Antibody binding to an Enterobacterales DUF600 family protein

Target, a DUF600 family protein from Enterobacterales (residues written without a prefix): MRDDQEIYNDIGKVLFSIAPEDASKVIVSASLEPENDSGEFTYDYADKNGEEKWINDPRDASPQLLDLLVELRTYLLDAFKSEKPPFWHSCVVTLDVEKVKLNINFKYED

Starting antibody Fv (heavy chain H:, light chain L:, each numbered sequentially): VH: QVQLQQSGAELARPGASVKLSCKATGYTFIKYEMQWVKQRPGQGMEWIGAISAYFDDTRYTQKFKGKATLTADKSSSTAFMQLRSLASEDSAVYYCARTKHDPYLGAMDYWGQGTTLTVSS VL: QAVVTQESALTTSPGETVTLTCRSSTGVGGKGSYANWVQEKPDHLFTGLIGGTTNRVPGVPARFSGSLIGDKAALTITGAQTEDEAIYFCALVSYGYYVFGGGTKLTVL

Structure prediction before any mutation:
């Protein structure tokens, strides 16, 4: 199992690969099934004026992001040593294109 | 029109170093990674490594760690490969090729013309 | 370290369908293992054909298709043309690391 930094780097590369030419920020909302075999993804970006738009034609990004986010979730659950490790079903992944900064906000639900 | 223009042929002595270049035109340089490939007659193709000027990262096949150093200059849209401690087995044609930033799906769609390196005793 | 194997040579005729294969000593078809296909024509003219096992590079003729058949990656040329005579390389990619096959010399007679 790879460490989480390698997984984050690959997620960042997928987001950059689908970024439109005028993007300042790429935003992916992901919801993953507990069985690790499917998920739902939405793809948006902010242009250089800050206007939010859909990303048309993300190509094969969803299958790759599913695999990477499942790998990340597995890593985080395995690294957590409590009796009831926190489990997330969704996240928001953001790439700041100008700053070259990836951020993932996980949403934990009981 | 996408073009990768590589530097001219090199003749070097054993133990020397050489720096090869690959100048990109016709696209936004940081949108793509640059791959480097070695080809010797009868030995096939070997992947050396890759560089992302956007993420400022490099990857190398284990064989080429310590042998090759990849760099890039965003302002000139040029990728470089330095080979050190040259030996006869380093005699080859070296190519650059671009790929999208993608750990799995990137195609090597455009290639440079190759740079021939000859290491003479 | 994986070894990627291709047919050394294949012969076909114009209009025929030909399939080139690419296999790994460690297996193909696991998650995160994808094929690139590259064409080399005389005087070291390299052109990318396929990435991600099935994704044709824009501008590549539709007669070229990539697939995964069992444990092998495959390049199929449907209705081969004389200009398709070339050397075809497969590269398997995983986590941004590439391993090339030895190449297949395709002759079109």
């Amino acid at each position: 199992m790879r460490d989480d930094q390698e997984i984050y780097n690959d997620i960042g590369k997928v987001l950059f690969s689908i970024a439109p030419e005028d993007a300042s920020k790429v935003i992916v909302s992901a919801s993953l099934e507990p069985e690790n075999d499917s998920g739902e993804f939405t793809y948006d970006y902010a242009d250089k004026n800050g206007e939010e738009k859909w990303i048309n034609d993300p190509r094969d990004a969803s299958p790759q992001l599913l695999d990477l986010l499942v790998e990340l979730r597995t890593y985080l659950l395995d690294a957590f040593k409590s009796e009831k490790p926190p489990f997330w079903h969704s996240c928001v992944v953001t790439l700041d294109v100008e700053k070259v900064k990836l951020n993932i906000n996980f949403k934990y639900e009981d | 029109q996408v073009q990768l223009q590589q530097s001219g042929a090199e003749l070097a002595r054993p133990g020397a170093s050489v720096k090869l270049s690959c100048k990109a035109t016709g696209y936004t340089f940081i949108k793509y990674e640059m791959q480097w490939v070695k080809q010797r007659p009868g030995q096939g193709m070997e992947w050396i490594g890759a560089i992302s000027a956007y993420f400022d990262d490099t990857r190398y096949t284990q064989k080429f760690k310590g042998k090759a150093t990849l760099t890039a200059d965003k302002s000139s849209s040029t990728a470089f490969m330095q080979l050190r401690s040259l030996a006869s087995e380093d005699s080859a044609v070296y190519y650059c090729a671009r790929t999208k930033h993608d750990p799995y799906l990137g195609a090597m769609d455009y290639w440079g013309q190759g740079t021939t390196l000859t290491v003479s005793s | 370290q994986a070894v990627v194997t291709q047919e050394s040579a294949l012969t076909t005729s114009p209009g025929e369908t030909v399939t080139l294969t690419c296999r790994s000593s460690t297996g193909v078809g696991g998650k995160g293992s994808y094929a690139n296909w590259v064409q080399e024509k005389p005087d070291h003219l390299f052109t990318g054909l396929i990435g991600g096992t099935t994704n044709r590079v824009p501008g590549v003729p539709a007669r070229f298709s990539g697939s995964l058949i069992g444990d092998k990656a495959a390049l199929t040329i449907t209705g081969a043309q004389t200009e398709d005579e070339a050397i075809y390389f497969c590269a398997l990619v995983s986590y941004g690391y590439y391993v090339f096959g030895g190449g297949t010399k395709l002759t079109v007679l």

All structures and binding effects described here come from computed predictions rather than measurements.

Round 1. Problem: Indicate whether H:aspartate 57 to asparagine raises, lowers, or preserves binding. Solution: It is predicted to preserve it. This CDR-H2 position trades a salt bridge with the target's helical Lys13 for a hydrogen bond, so its charge seems dispensable. The starting design remains the parent, the best so far.

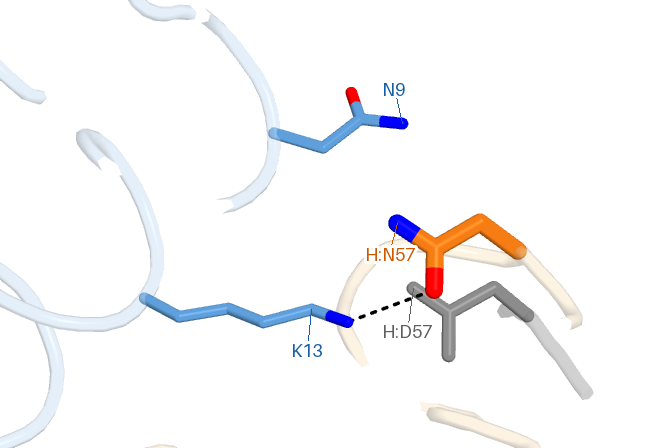
H:aspartate 57 to asparagine near Asn9 and Lys13, with the old side chain gray, the new orange and target residues blue. These views use one predicted model apiece and draw its polar contacts as dashes; the text follows the consensus of the predictions, so the two can differ.

Round 2. Problem: Would H:tyrosine 54 to phenylalanine, H:phenylalanine 55 to aspartate and H:proline 103 to tyrosine together be a gain or a loss? Solution: A large predicted loss, with no reliable docking. In the parent, the two CDR-H2 rings cover Phe16 and Val100, and H:Tyr54 hydrogen-bonds to the Val97 backbone. Putting charge against this nonpolar patch may be costly, though no replacement is isolated. The parent stays.

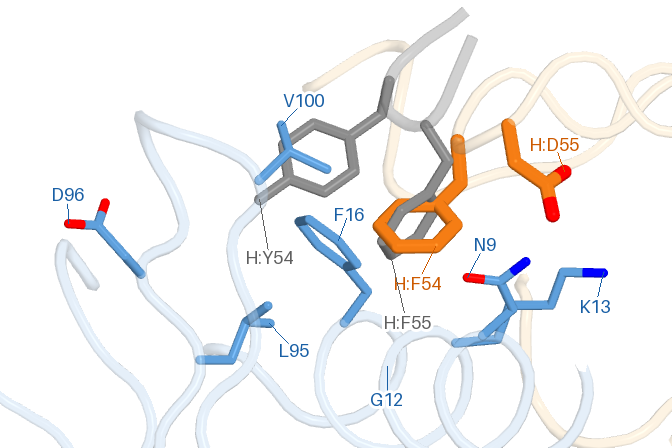
H:tyrosine 54 to phenylalanine and H:phenylalanine 55 to aspartate near Phe16 and Val100.

Round 3. Problem: Would H:aspartate 102 to tyrosine hurt how the binder sticks? Solution: No, it is expected to help. The CDR-H3 aspartate only grazes Lys13 and Ser17. Tyrosine lies against the helical residues Asp10, Lys13, Val14, Gln64 and Leu68, apparently filling underused space. Its backbone hydrogen-bonds to Ser17, and H:Lys100 and H:His101 gain bonds there too. This becomes the parent.

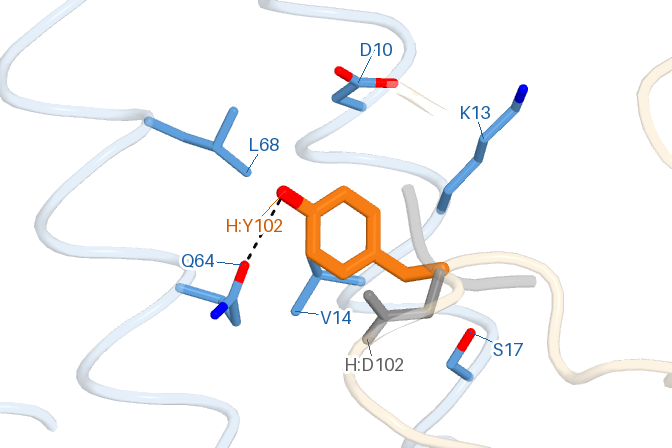
H:aspartate 102 to tyrosine among Asp10, Lys13, Val14, Ser17, Gln64 and Leu68.

Round 4. Problem: Identify the impact of H:tyrosine 102 to valine on binding strength. Solution: Predicted strength decreases. Valine reaches only Gln64, the binder shifts, and the loop loses hydrogen bonds to Ser17. A short nonpolar side chain seems unable to span this site. The parent stays.

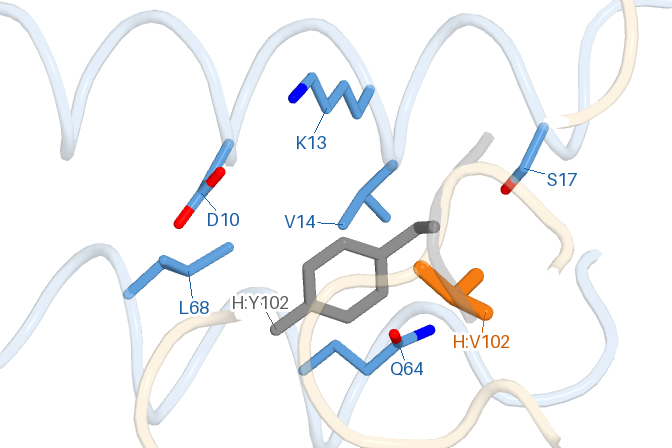
H:tyrosine 102 to valine near Val14, Ser17 and Gln64.

Round 5. Problem: Is the L:tyrosine 95 to methionine variant predicted to bind more strongly? Solution: No, it appears comparable. Either side chain rests against Arg2 from CDR-L3, suggesting that this contact needs no ring. The parent is kept.

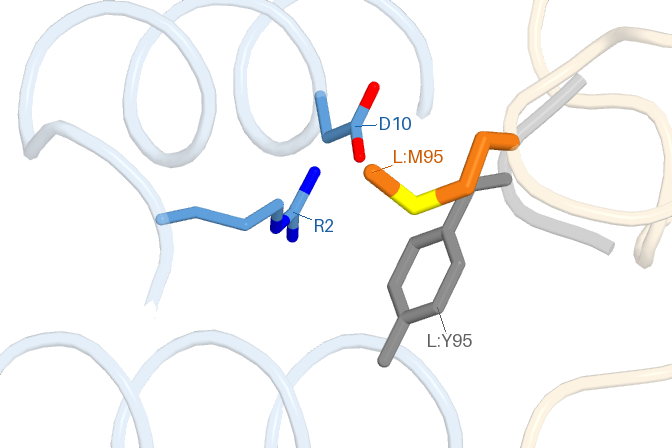
L:tyrosine 95 to methionine near Arg2 and Asp10.

Round 6. Problem: What's the verdict on H:tyrosine 54 to tryptophan, H:aspartate 57 to glycine and L:tyrosine 95 to phenylalanine? Solution: Unfavorable: weaker predicted binding. L:Phe95 keeps Arg2, but glycine gives up the Lys13 salt bridge and tryptophan loses the Val97 hydrogen bond. The binder shifts, and H:Phe55 leaves Phe16 and Val100. The larger ring may displace its neighbor, though the effects cannot be separated. The parent stays.

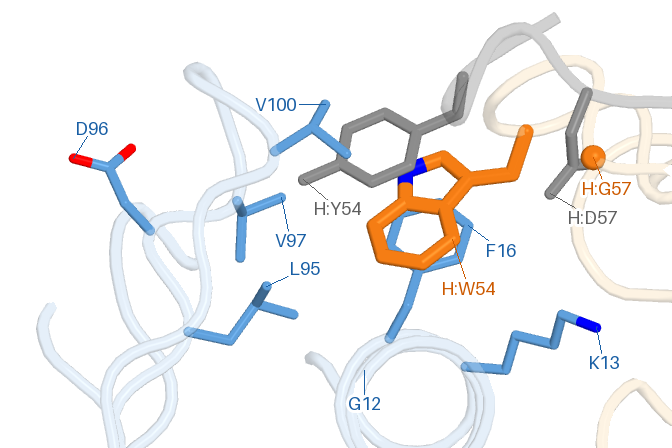
H:tyrosine 54 to tryptophan and H:aspartate 57 to glycine near Lys13, Phe16 and Val97.

Round 7. Problem: Indicate whether H:tyrosine 102 to histidine raises, lowers, or preserves binding. Solution: It lowers it in the prediction. Histidine keeps Val14 and Gln64 but loses Asp10, Lys13, Leu68 and the Ser17 bond. Taken with aspartate and valine, this suggests that tyrosine's reach matters. The parent stays.

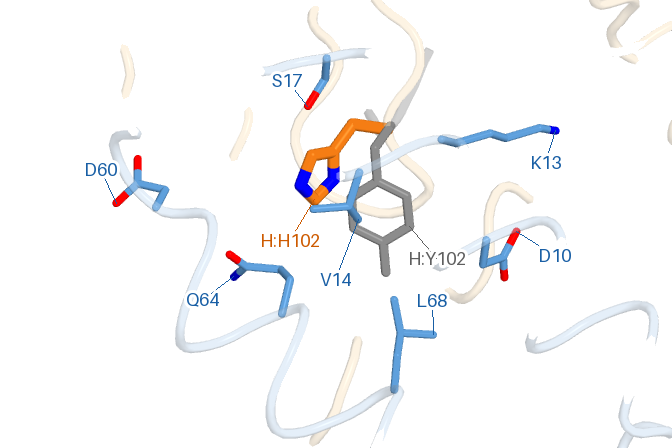
H:tyrosine 102 to histidine near Val14, Gln64 and Leu68.

Round 8. Problem: Would H:tyrosine 54 to serine, H:phenylalanine 55 to tyrosine and H:lysine 100 to arginine be a gain or a loss? Solution: A large computed loss, leaving no dependable bound structure. The parent uses these positions to cover Phe16 and Val100 and to hold Ser17. Losing the ring at H:54 is a plausible cause, but the other replacements may contribute. None is kept.

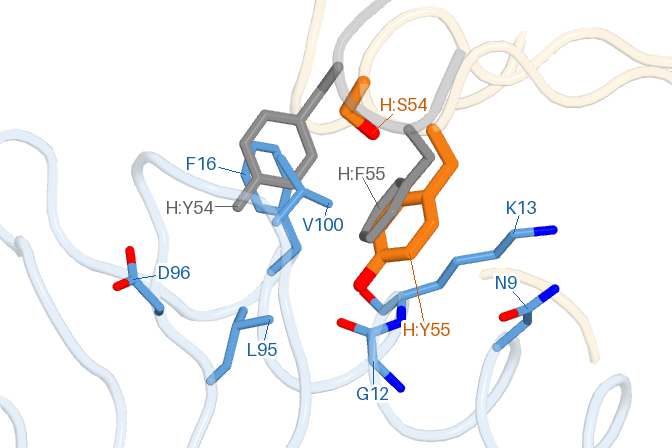
H:tyrosine 54 to serine and H:phenylalanine 55 to tyrosine near Phe16 and Val100.

Round 9. Problem: Would H:phenylalanine 55 to glutamate hurt binding? Solution: Yes, it is predicted to hurt badly, and the binder has no clear placement. Phenylalanine covers Gly12, Lys13, Phe16 and Val100. Despite the nearby lysine, this surface seems to need nonpolar bulk rather than an acid, consistent with round 2. The parent stays.

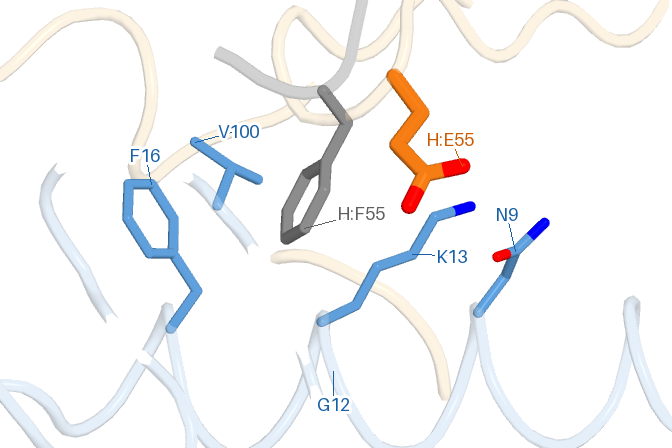
H:phenylalanine 55 to glutamate near Gly12, Lys13, Phe16 and Val100.

Round 10. Problem: Identify the impact of H:threonine 28 to tyrosine, H:glutamate 33 to tryptophan and H:tyrosine 104 to leucine. Solution: Modelled binding strength decreases. Tryptophan leans on Lys13, and leucine reaches Asp10, Val14 and Leu68, where tyrosine met Asp60 and Gln64. However, the binder shifts, losing the H:Thr28 hydrogen bond to Glu21 and bonds to Ser17. The new packing apparently fails to compensate, and the parent stays.

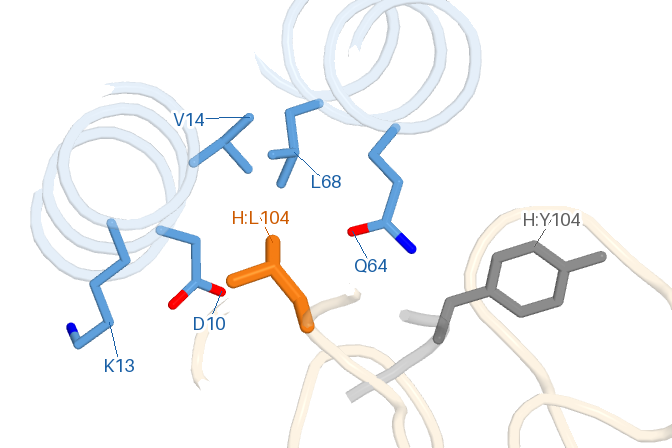
H:tyrosine 104 to leucine near Asp10, Val14 and Leu68, with the old binder overlaid on the new pose.

Round 11. Problem: Is the H:lysine 31 to arginine variant predicted to bind more strongly? Solution: Yes, it appears so. In CDR-H1, lysine hydrogen-bonds to the backbone of Phe16 and Ala19. Arginine still lies against Phe16 but bonds to the backbone of Ala19, Pro20 and Glu21. Its several hydrogen-bond donors probably suit this loop's carbonyls. This becomes the parent.

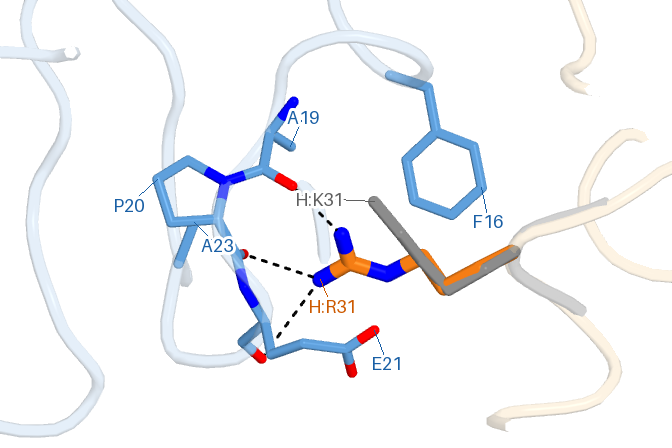
H:lysine 31 to arginine beside Phe16, Ala19, Pro20 and Glu21.

Round 12. Problem: What's the verdict on H:threonine 28 to tyrosine alone? Solution: Unfavorable: binding is expected to weaken. Threonine's hydrogen bond to Glu21 gives way to simple packing, likely a poor exchange beside a carboxylate. The parent stays.

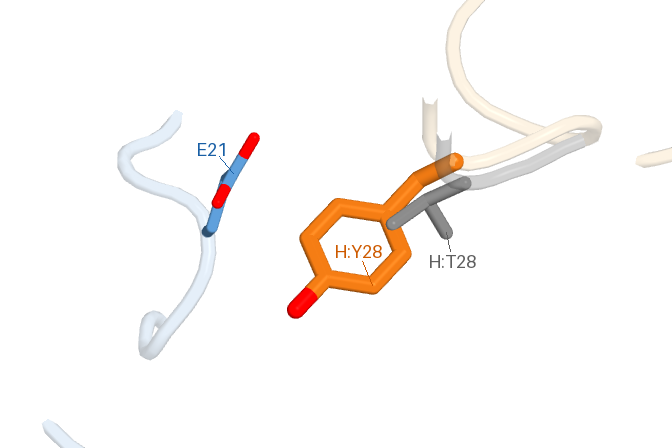
H:threonine 28 to tyrosine beside Glu21.

Round 13. Problem: Indicate whether H:proline 103 to tyrosine, H:leucine 105 to phenylalanine and L:glycine 30 to serine raise, lower, or preserve binding. Solution: They are predicted to raise it. Where proline makes no lasting contact, tyrosine meets and hydrogen-bonds to Asp10. Phenylalanine keeps leucine's Ser17 and Asp60 contacts, trading Val14 for Ile18 and Ala61. L:30 has no stable contact either way. The rings are plausible contributors, though neither is tested alone. All three enter the parent.

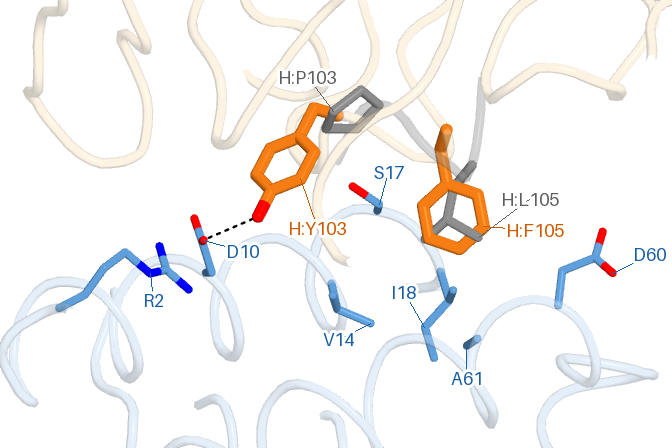
H:proline 103 to tyrosine and H:leucine 105 to phenylalanine near Asp10, Ile18, Asp60 and Ala61.

Round 14. Problem: Would H:histidine 101 to tryptophan be a gain or a loss? Solution: A large predicted loss. Histidine fits against Lys13 and Phe16 while its backbone bonds to Ser17. Tryptophan only touches Ser17, and H:Tyr102 loses its own bond there, suggesting that the ring is too big. The parent stays.

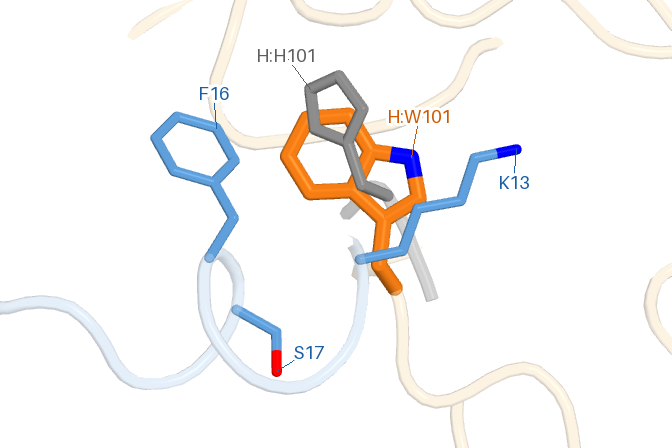
H:histidine 101 to tryptophan near Lys13, Phe16 and Ser17.

Round 15. Problem: Would H:histidine 101 to leucine hurt binding? Solution: Yes, severely, by prediction. Leucine retains the Lys13 and Phe16 packing, but the Ser17 bond disappears, as does H:Arg31's bond to Glu21. These changes hardly explain so large a drop; histidine's particular shape and polarity may position the loop. The parent stays.

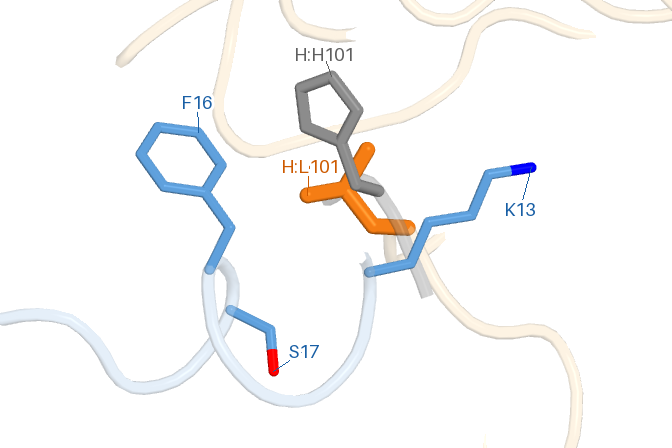
H:histidine 101 to leucine near Lys13, Phe16 and Ser17.

Round 16. Problem: Identify the impact of H:arginine 31 to tyrosine, H:phenylalanine 55 to leucine and H:aspartate 57 to serine. Solution: Predicted binding strength decreases sharply. Tyrosine makes none of arginine's backbone bonds, leucine leaves Phe16 and Val100, and serine forfeits the Lys13 salt bridge. The binder shifts, and no single replacement can be blamed. The parent stays.

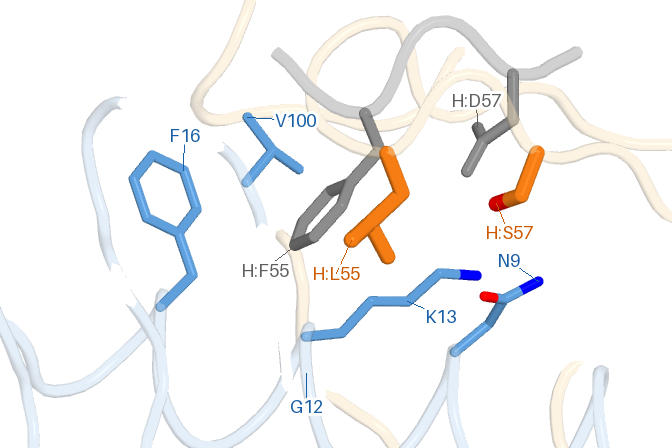
H:phenylalanine 55 to leucine and H:aspartate 57 to serine near Asn9, Lys13 and Phe16.

The best design comes from round 13, carries H:Arg31, H:Tyr102, H:Tyr103, H:Phe105 and L:Ser30, and is predicted to bind far better than the start: VH: QVQLQQSGAELARPGASVKLSCKATGYTFIRYEMQWVKQRPGQGMEWIGAISAYFDDTRYTQKFKGKATLTADKSSSTAFMQLRSLASEDSAVYYCARTKHYYYFGAMDYWGQGTTLTVSS VL: QAVVTQESALTTSPGETVTLTCRSSTGVGSKGSYANWVQEKPDHLFTGLIGGTTNRVPGVPARFSGSLIGDKAALTITGAQTEDEAIYFCALVSYGYYVFGGGTKLTVL

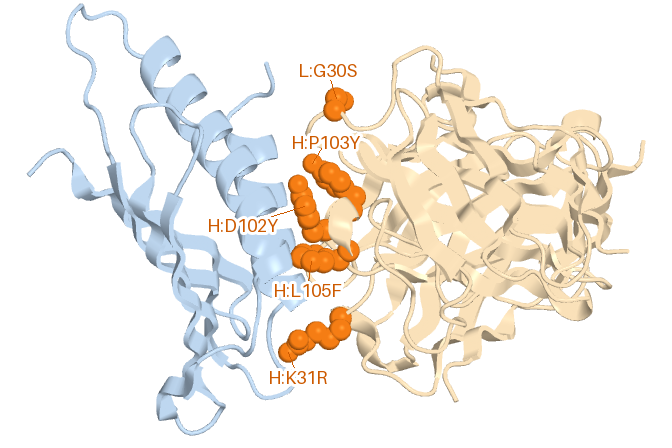
The final complex, with the target pale blue, the binder pale orange and side chains that differ from the start as orange spheres.

The predictions favor an interface carried mainly by the heavy chain. They favor H:Tyr54 and H:Phe55 over the Phe16 and Val100 patch, histidine at H:101 beside Lys13 and Phe16, and a long aromatic side chain at H:102 reaching from Asp10 to Leu68. H:Tyr103 and H:Phe105 are favored as part of a set. The Ala19 to Glu21 loop suits hydrogen-bond donors, namely H:Arg31 and H:Thr28. Asparagine at H:57 and methionine at L:95 are tolerated. Avoid acids at H:55, smaller residues at H:102, tryptophan or leucine at H:101, tyrosine at H:28, and changes that pull CDR-H3 off Ser17.